Client: The target is the MJ0042 family finger-like domain-containing protein from Micromonosporaceae: MPPDMRLRCTVCGQDYLAPYRNTVNGERFLLCAECDSVWLPGDDTSRPSGHSLSTVFAGHQFRPDEGDWDLIEPVPDGG

The starting binder is an antibody Fv, numbered sequentially along each chain: VH: EVQLQQSGPELVKPGASVKMSCKASGYTLTNNVFHWVKQKPGQGLEWIGYIIVDFDITKYNEKFKGKATLTSDKSSSTAYMELSSLASEDSAVYYCARRYDPLALAYWGQGTLVTVSA VL: NIMMTQSPSSLAVSAGEKVTMSCKSSQSVLDALGIDDKLAWYQQKPGQSPKLLIYWASDRYSGVPDRFTGSGSGTDFTLTISSVQAEDLAVYYCHQFRRVYTFGGGTKLEIK

In silico complex, binder last:
Amino acid sequence: MPPDMRLRCTVCGQDYLAPYRNTVNGERFLLCAECDSVWLPGDDTSRPSGHSLSTVFAGHQFRPDEGDWDLIEPVPDGG
Amino acid sequence: EVQLQQSGPELVKPGASVKMSCKASGYTLTNNVFHWVKQKPGQGLEWIGYIIVDFDITKYNEKFKGKATLTSDKSSSTAYMELSSLASEDSAVYYCARRYDPLALAYWGQGTLVTVSA
Amino acid sequence: NIMMTQSPSSLAVSAGEKVTMSCKSSQSVLDALGIDDKLAWYQQKPGQSPKLLIYWASDRYSGVPDRFTGSGSGTDFTLTISSVQAEDLAVYYCHQFRRVYTFGGGTKLEIK
Repeated sequence: MPPDMRLRCTVCGQDYLAPYRNTVNGERFLLCAECDSVWLPGDDTSRPSGHSLSTVFAGHQFRPDEGDWDLIEPVPDGG
Repeated sequence: EVQLQQSGPELVKPGASVKMSCKASGYTLTNNVFHWVKQKPGQGLEWIGYIIVDFDITKYNEKFKGKATLTSDKSSSTAYMELSSLASEDSAVYYCARRYDPLALAYWGQGTLVTVSA
Repeated sequence: NIMMTQSPSSLAVSAGEKVTMSCKSSQSVLDALGIDDKLAWYQQKPGQSPKLLIYWASDRYSGVPDRFTGSGSGTDFTLTISSVQAEDLAVYYCHQFRRVYTFGGGTKLEIK
């Protein structure tokens, strides 16, 4: 069998990390959709994250019907 | 093998609070996440929430916010759930459970029966 | 919330018969990578805690007999017991763990 190439969340262990993009500044990051932990570019995914969606957007002025998840989008897997 | 031992049954009066425990033993080195599930007599299963012991992070089903409070003691590998302002609808068996990460809830305690009686 | 609907609510069969039960979700339970359906099946025998049977829609948990087969994807899932045994008397629950956990209402299996 081929080895599992997916990265597990090192905060909760309950899900795999998936790539997302910050739609405010265009930057990509890895996210655990279970616990909202975030790994920014250059972060070591083998270590627990010091970031979450709430910390990434802590200084953002939200519209009344807007939350953290409205400000991100999945990055398609591909070349 | 991971085993979850829950505290014994509780008979309580309406308006009171109860705190139950779930102690893990025999686990491998993984993140300590304890889930809690409610089952009323003769009824289905309802997820309450979880606590990530290593980081003291909680997540709740909205229905149980204000009713359930999840805490933990990392040194004893024990999770706690407190139910407040007890009413007849809170009479149930309460399970603790853990995922075999990242699969599904593979490990279940034996349940704690809570009976709310006037 | 992702609603989980199981059918039938109950059924009775003779030992050795094939049983099929359905679980439908109100939204896809496929993960963000598009690889695994976050869908599990549990067996709860009378007076016992639930036991994990199937995870990721179709993978049998350790020690689960091969007569239990999970199938389906996306929103439509099936648990099949190819030759029911007396010890399979239980309620069977499906469970989504894609986002905020929800369980189906259960399918009660009785042996005639």

Where do they meet?

Consultant: The heavy chain covers the target's Val11–Gln14 loop and Glu34, while the light chain forms salt bridges with target Arg6 and Asp15. Every structure and outcome here comes from computational prediction, not measurement. The starting Fv is our first template.

Client: Does binding rise after heavy-chain Ile52Tyr?

Consultant: No, it is predicted to fall sharply. Ile52 rests against target Cys12, and with tyrosine the antibody cannot be placed reliably. The ring may be too bulky there.

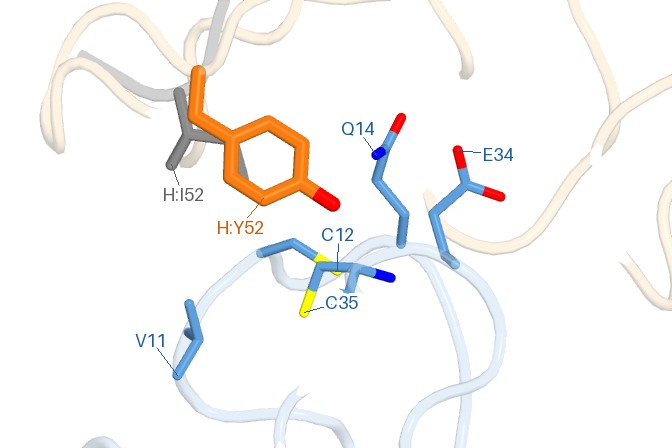
Heavy-chain Ile52Tyr near target Cys12 and Gln14, with the old side chain gray, the new one orange and target residues blue. Throughout, dashed lines are the polar contacts of just the one model drawn; the text follows the consensus of the predictions, so the two can differ.

Client: How is binding affected by heavy-chain Arg99Ile with light-chain Lys38His and Arg98Met?

Consultant: Negatively, by prediction. In the template, heavy-chain Arg99 hydrogen-bonds to the target's Gln14 backbone, Lys38 pairs with target Asp15, and Arg98 grazes target Ala33. The mutant's position is uncertain. Losing those polar links could be why, but no single mutation can be blamed.

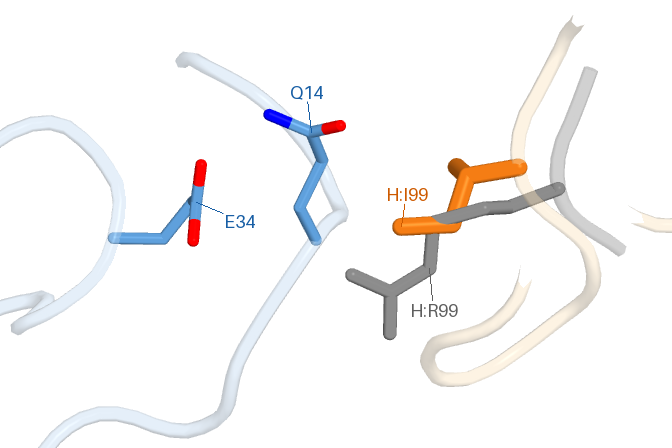
Heavy-chain Arg99Ile beside target Gln14 and Glu34.

Client: Suppose heavy-chain Tyr50Asp and light-chain Asp31Glu and Leu33Gly are introduced. What happens?

Consultant: Binding is expected to weaken, and no dependable arrangement emerges. Tyr50 normally hydrogen-bonds to target Glu34, Asp31 pairs with target Arg6, and Leu33 touches Arg6 and Ala18. Aspartate might repel Glu34, while glycine offers no side chain to pack.

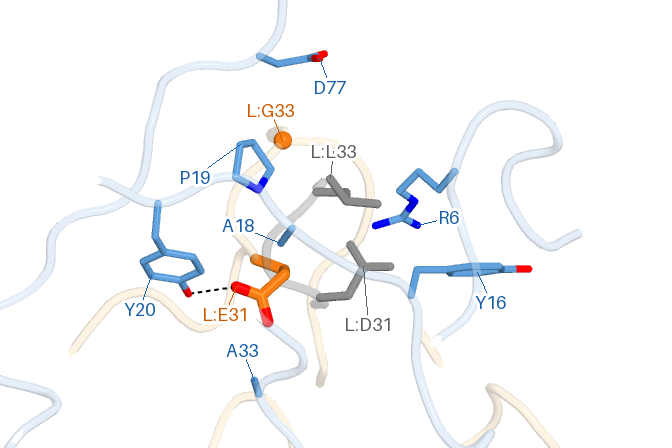
Light-chain Leu33Gly and Asp31Glu near target Arg6 and Ala18.

Client: Heavy-chain Asp101Glu with light-chain Leu33Gln: keep or toss?

Consultant: Keep; predicted binding improves, and this becomes the template. Glu101 stays against target Gly13 and Gln14 but loses Asp101's backbone hydrogen bond to Arg8. Gln33 retains target Ala18 and lets go of Arg6. These contacts don't explain the gain.

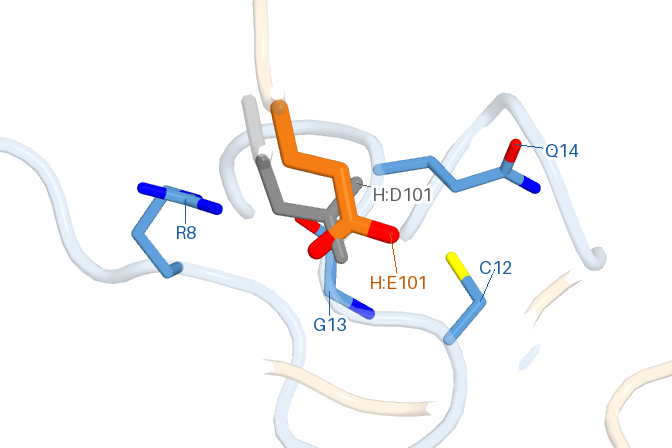
Heavy-chain Asp101Glu beside target Arg8, Gly13 and Gln14.

Client: If the binder carries heavy-chain Asn31Arg and Tyr50Asp plus light-chain Arg99Asn, does binding get stronger?

Consultant: No, it is modelled as much weaker. Arg31 preserves Asn31's hydrogen bonds to the target backbone at Thr10 and Val11. But Asp50 puts a negative charge beside target Glu34, where tyrosine offers a hydrogen bond. Asn99 gives up a salt bridge to target Asp36 and contact with Trp69. Either change could be costly.

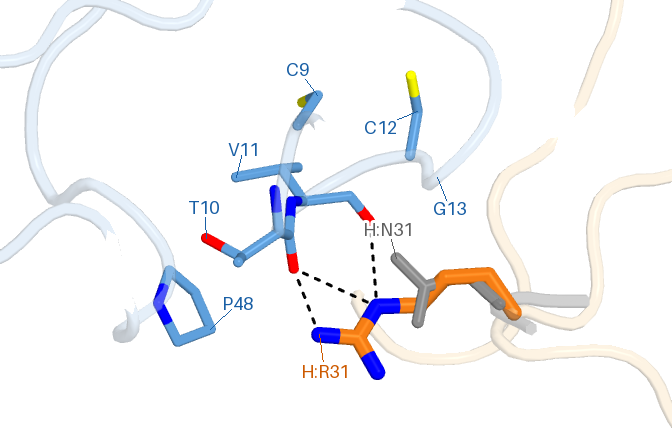
Heavy-chain Asn31Arg near target Thr10, Val11 and Cys12.

Client: Suppose someone swaps in heavy-chain Val33Asn and Phe55Leu with light-chain Gln33Arg. Is that an upgrade?

Consultant: No, a large predicted downgrade. Asn33 loses valine's contact with target Cys12, and Leu55 reaches target Val11 but no longer Pro48. Arg33 trades contact with target Ala18 for a position near Arg6, a like charge. Heavy-chain Asn31's hydrogen bonds also disappear. Poorer packing and repulsion may both contribute.

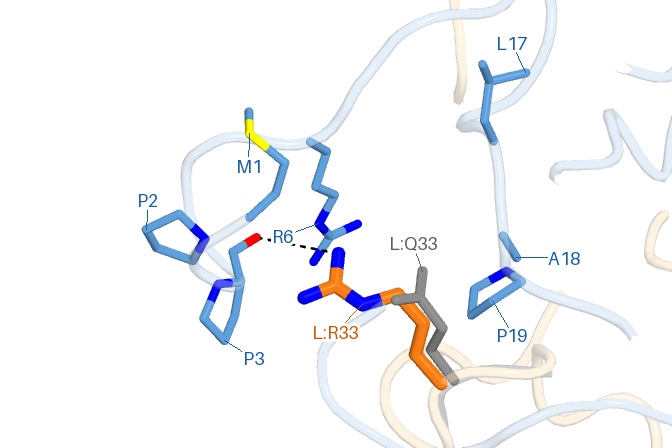
Light-chain Gln33Arg near target Arg6 and Ala18.

Client: Does binding rise after heavy-chain Tyr50Phe and Arg99Tyr with light-chain Asp31Val?

Consultant: No, the prediction drops steeply. Phe50 still touches target Glu34 but lacks the hydroxyl that bonds to its backbone. Tyr99 hydrogen-bonds to Glu34, yet forfeits arginine's salt bridge there and its bond to the target's Gln14 backbone. Val31 loses a faint contact with target Arg6. Glu34 seems to need more than aromatic neighbours.

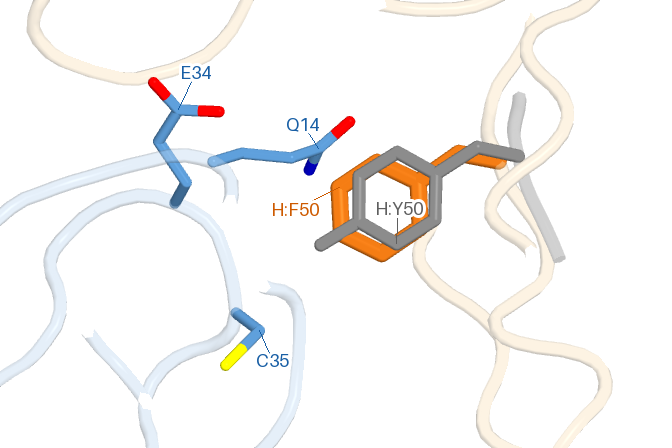
Heavy-chain Tyr50Phe beside target Glu34 and Cys35.

Client: How is binding affected by heavy-chain Tyr50Glu and Phe55Leu with light-chain Arg99Leu?

Consultant: Very negatively in the predictions, which leave the docking unresolved. The mutations remove the tyrosine at target Glu34, the ring spanning Val11 and Pro48, and the charge partnering target Asp36. Another acid near Glu34 is plausibly unwelcome too.

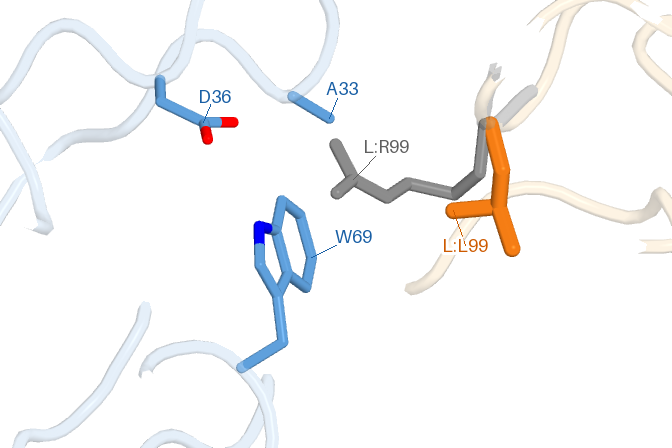
Light-chain Arg99Leu, laid onto the template's pose, near target Asp36 and Trp69.

Client: Suppose we introduce heavy-chain Asn31Arg and Phe55Asp with light-chain Asp36Tyr. What happens?

Consultant: Computed binding weakens greatly, without a trustworthy placement. Aspartate is a poor chemical match for target Val11 and Pro48, and tyrosine cannot reproduce light-chain Asp36's salt bridge to target Arg6. The effect of replacing Asn31, by the target's Thr10 and Val11, can't be separated out.

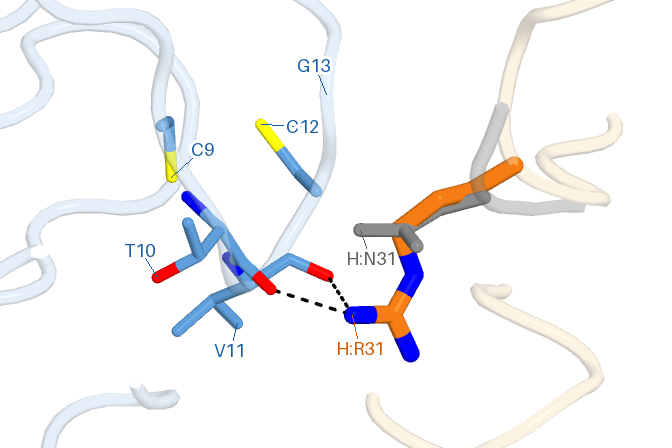
Heavy-chain Asn31Arg beside the target loop from Cys9 to Gly13.

Client: Light-chain Arg99Asn alone: keep or toss?

Consultant: Toss; predicted binding is far worse. Arginine pairs with target Asp36 and lies against Trp69, whereas asparagine makes no lasting contact. Elsewhere, heavy-chain Tyr50 gains a bond to target Glu34, but contacts with target Arg8 and Tyr20 vanish. This isolated mutation suggests that arginine's reach and charge matter.

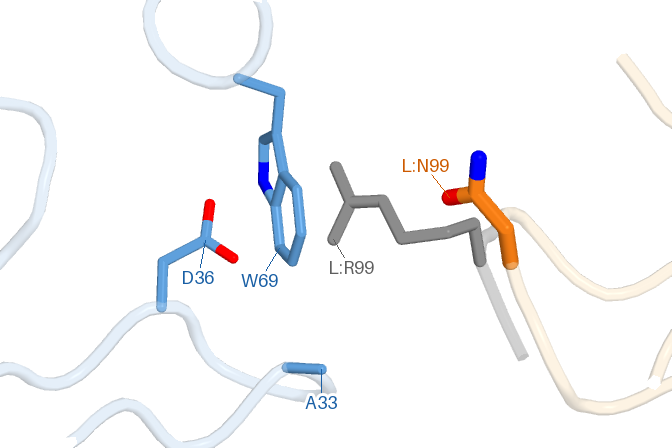
Light-chain Arg99Asn near target Ala33, Asp36 and Trp69.

Client: If the binder carries heavy-chain Glu101Tyr and light-chain Arg99Met, does binding get stronger?

Consultant: No, it is expected to be far weaker, and the geometry becomes uncertain. Methionine is long but cannot form Arg99's salt bridge to target Asp36. Tyrosine might also crowd target Gly13 and Gln14, where Glu101 sits.

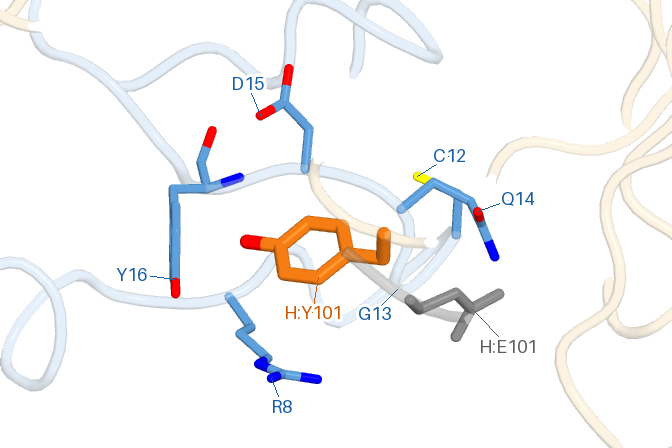
Heavy-chain Glu101Tyr near target Arg8, Gly13 and Gln14.

Client: Suppose someone swaps in light-chain Ile35Tyr. Is that an upgrade?

Consultant: Yes, a predicted upgrade, making this the template. Isoleucine touches only target Arg6. Tyrosine keeps that contact, reaches target Met1 and hydrogen-bonds to its backbone. Light-chain Gln33 exchanges target Ala18 for Val75 and Pro76. A longer side chain with a polar tip apparently helps engage both ends of the target chain.

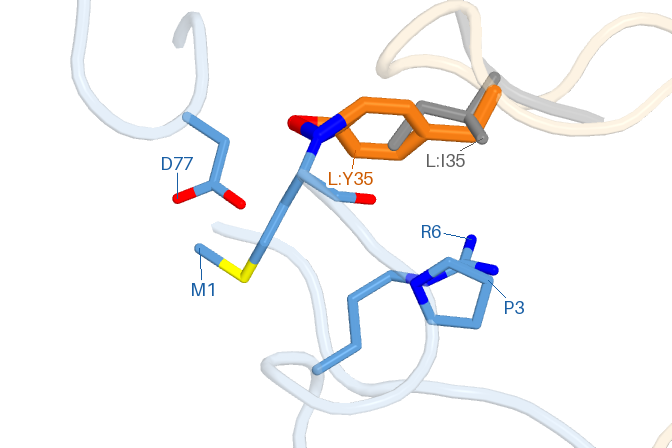
Light-chain Ile35Tyr beside target Met1, Pro3, Arg6 and Asp77.

Client: Does binding rise after light-chain Tyr35Val and Lys38Asn?

Consultant: No, it is predicted to fall a long way, with no clear binding orientation. Valine lacks the reach and hydroxyl that tyrosine brings to target Met1, and asparagine cannot replace lysine's salt bridge to target Asp15. Either loss may matter.

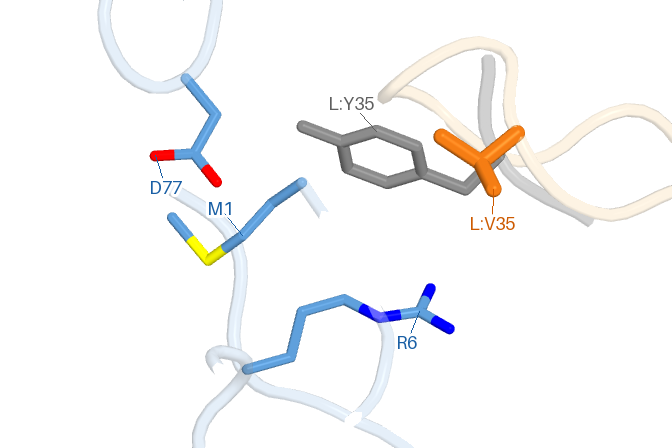
Light-chain Tyr35Val, laid onto the template's pose, near target Met1 and Arg6.

Client: How is binding affected by heavy-chain Tyr50Arg and Lys59Pro with light-chain Arg99Glu?

Consultant: It suffers badly in the model. Arg50 forms salt bridges with target Glu34 and Asp36, but Pro59 loses lysine's bond to the Glu34 backbone. Glu99 lies against target Trp69, which Arg99 only brushes in this template. The antibody shifts, separating heavy-chain His35 from target Gln14 and heavy-chain Val33 from Cys12. The new charge pairs evidently don't make up for that disruption.

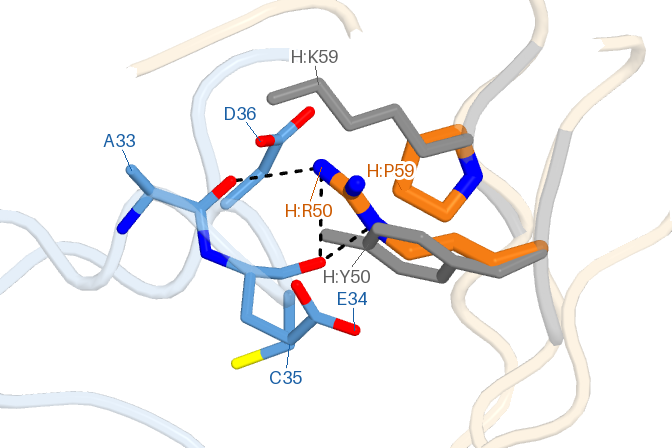
Heavy-chain Tyr50Arg and Lys59Pro near target Glu34 and Asp36, with the old binder laid onto the new pose.

Client: Suppose heavy-chain Asn31Gly, Ile57Arg and Pro102Ile are introduced. What happens?

Consultant: Binding is predicted to improve, so all three carry forward. Ile57 only skims target Val11, whereas Arg57 hydrogen-bonds to target Ser37 and the Cys35 backbone. Ile102 keeps proline's contacts with target Arg8 and Tyr16, adding Gln14 and Asp15. Gly31, like asparagine in this template, makes little contact, but heavy-chain Thr30 now meets target Thr10, Cys12 and Gly13. The mutations may share the credit.

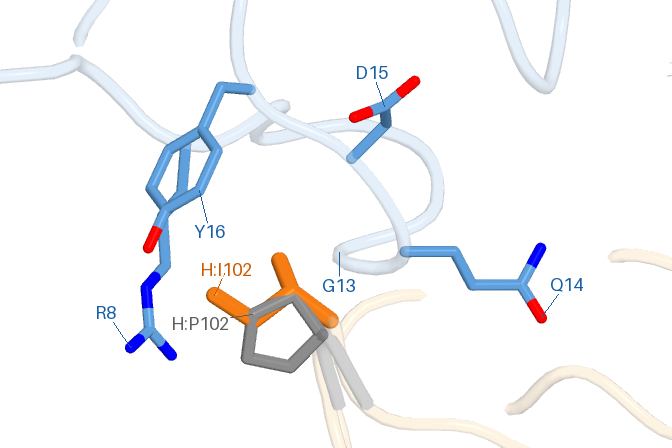
Heavy-chain Pro102Ile beside target Arg8, Gln14, Asp15 and Tyr16.

Client: Which design is best overall?

Consultant: That one, with a confidently modelled interface and far better predicted binding than the start. It combines heavy-chain Asn31Gly, Ile57Arg, Asp101Glu and Pro102Ile with light-chain Leu33Gln and Ile35Tyr: VH: EVQLQQSGPELVKPGASVKMSCKASGYTLTGNVFHWVKQKPGQGLEWIGYIIVDFDRTKYNEKFKGKATLTSDKSSSTAYMELSSLASEDSAVYYCARRYEILALAYWGQGTLVTVSA VL: NIMMTQSPSSLAVSAGEKVTMSCKSSQSVLDAQGYDDKLAWYQQKPGQSPKLLIYWASDRYSGVPDRFTGSGSGTDFTLTISSVQAEDLAVYYCHQFRRVYTFGGGTKLEIK

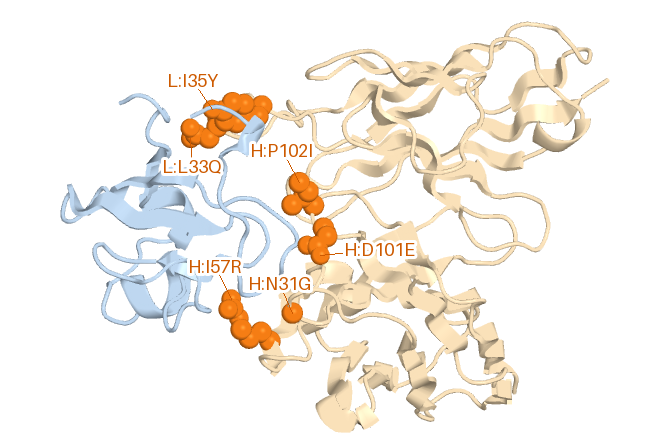
The whole final complex, with the target pale blue, the binder pale orange and side chains that differ from the start as orange spheres.

Client: So what does this target want from a binder?

Consultant: The predictions favor nonpolar cover for target Val11, Cys12 and Pro48 from heavy-chain Val33, Ile52 and Phe55, and hydrogen bonds to target Gln14 and Glu34 from heavy-chain His35, Tyr50, Lys59 and Arg99. Heavy-chain Arg57 extends the bonding, and Ile102 broadens the packing. Charges should be complementary: heavy-chain Glu101 with target Arg8, light-chain Asp36 with target Arg6, and light-chain Lys38 with target Asp15.

Single mutations give the clearest guidance: tyrosine at light-chain 35, arginine rather than asparagine at light-chain 99, and isoleucine rather than tyrosine at heavy-chain 52. More tentatively, the predictions favor avoiding acids at heavy-chain 50, positive charge near target Arg6, and smaller or charged replacements for heavy-chain Phe55.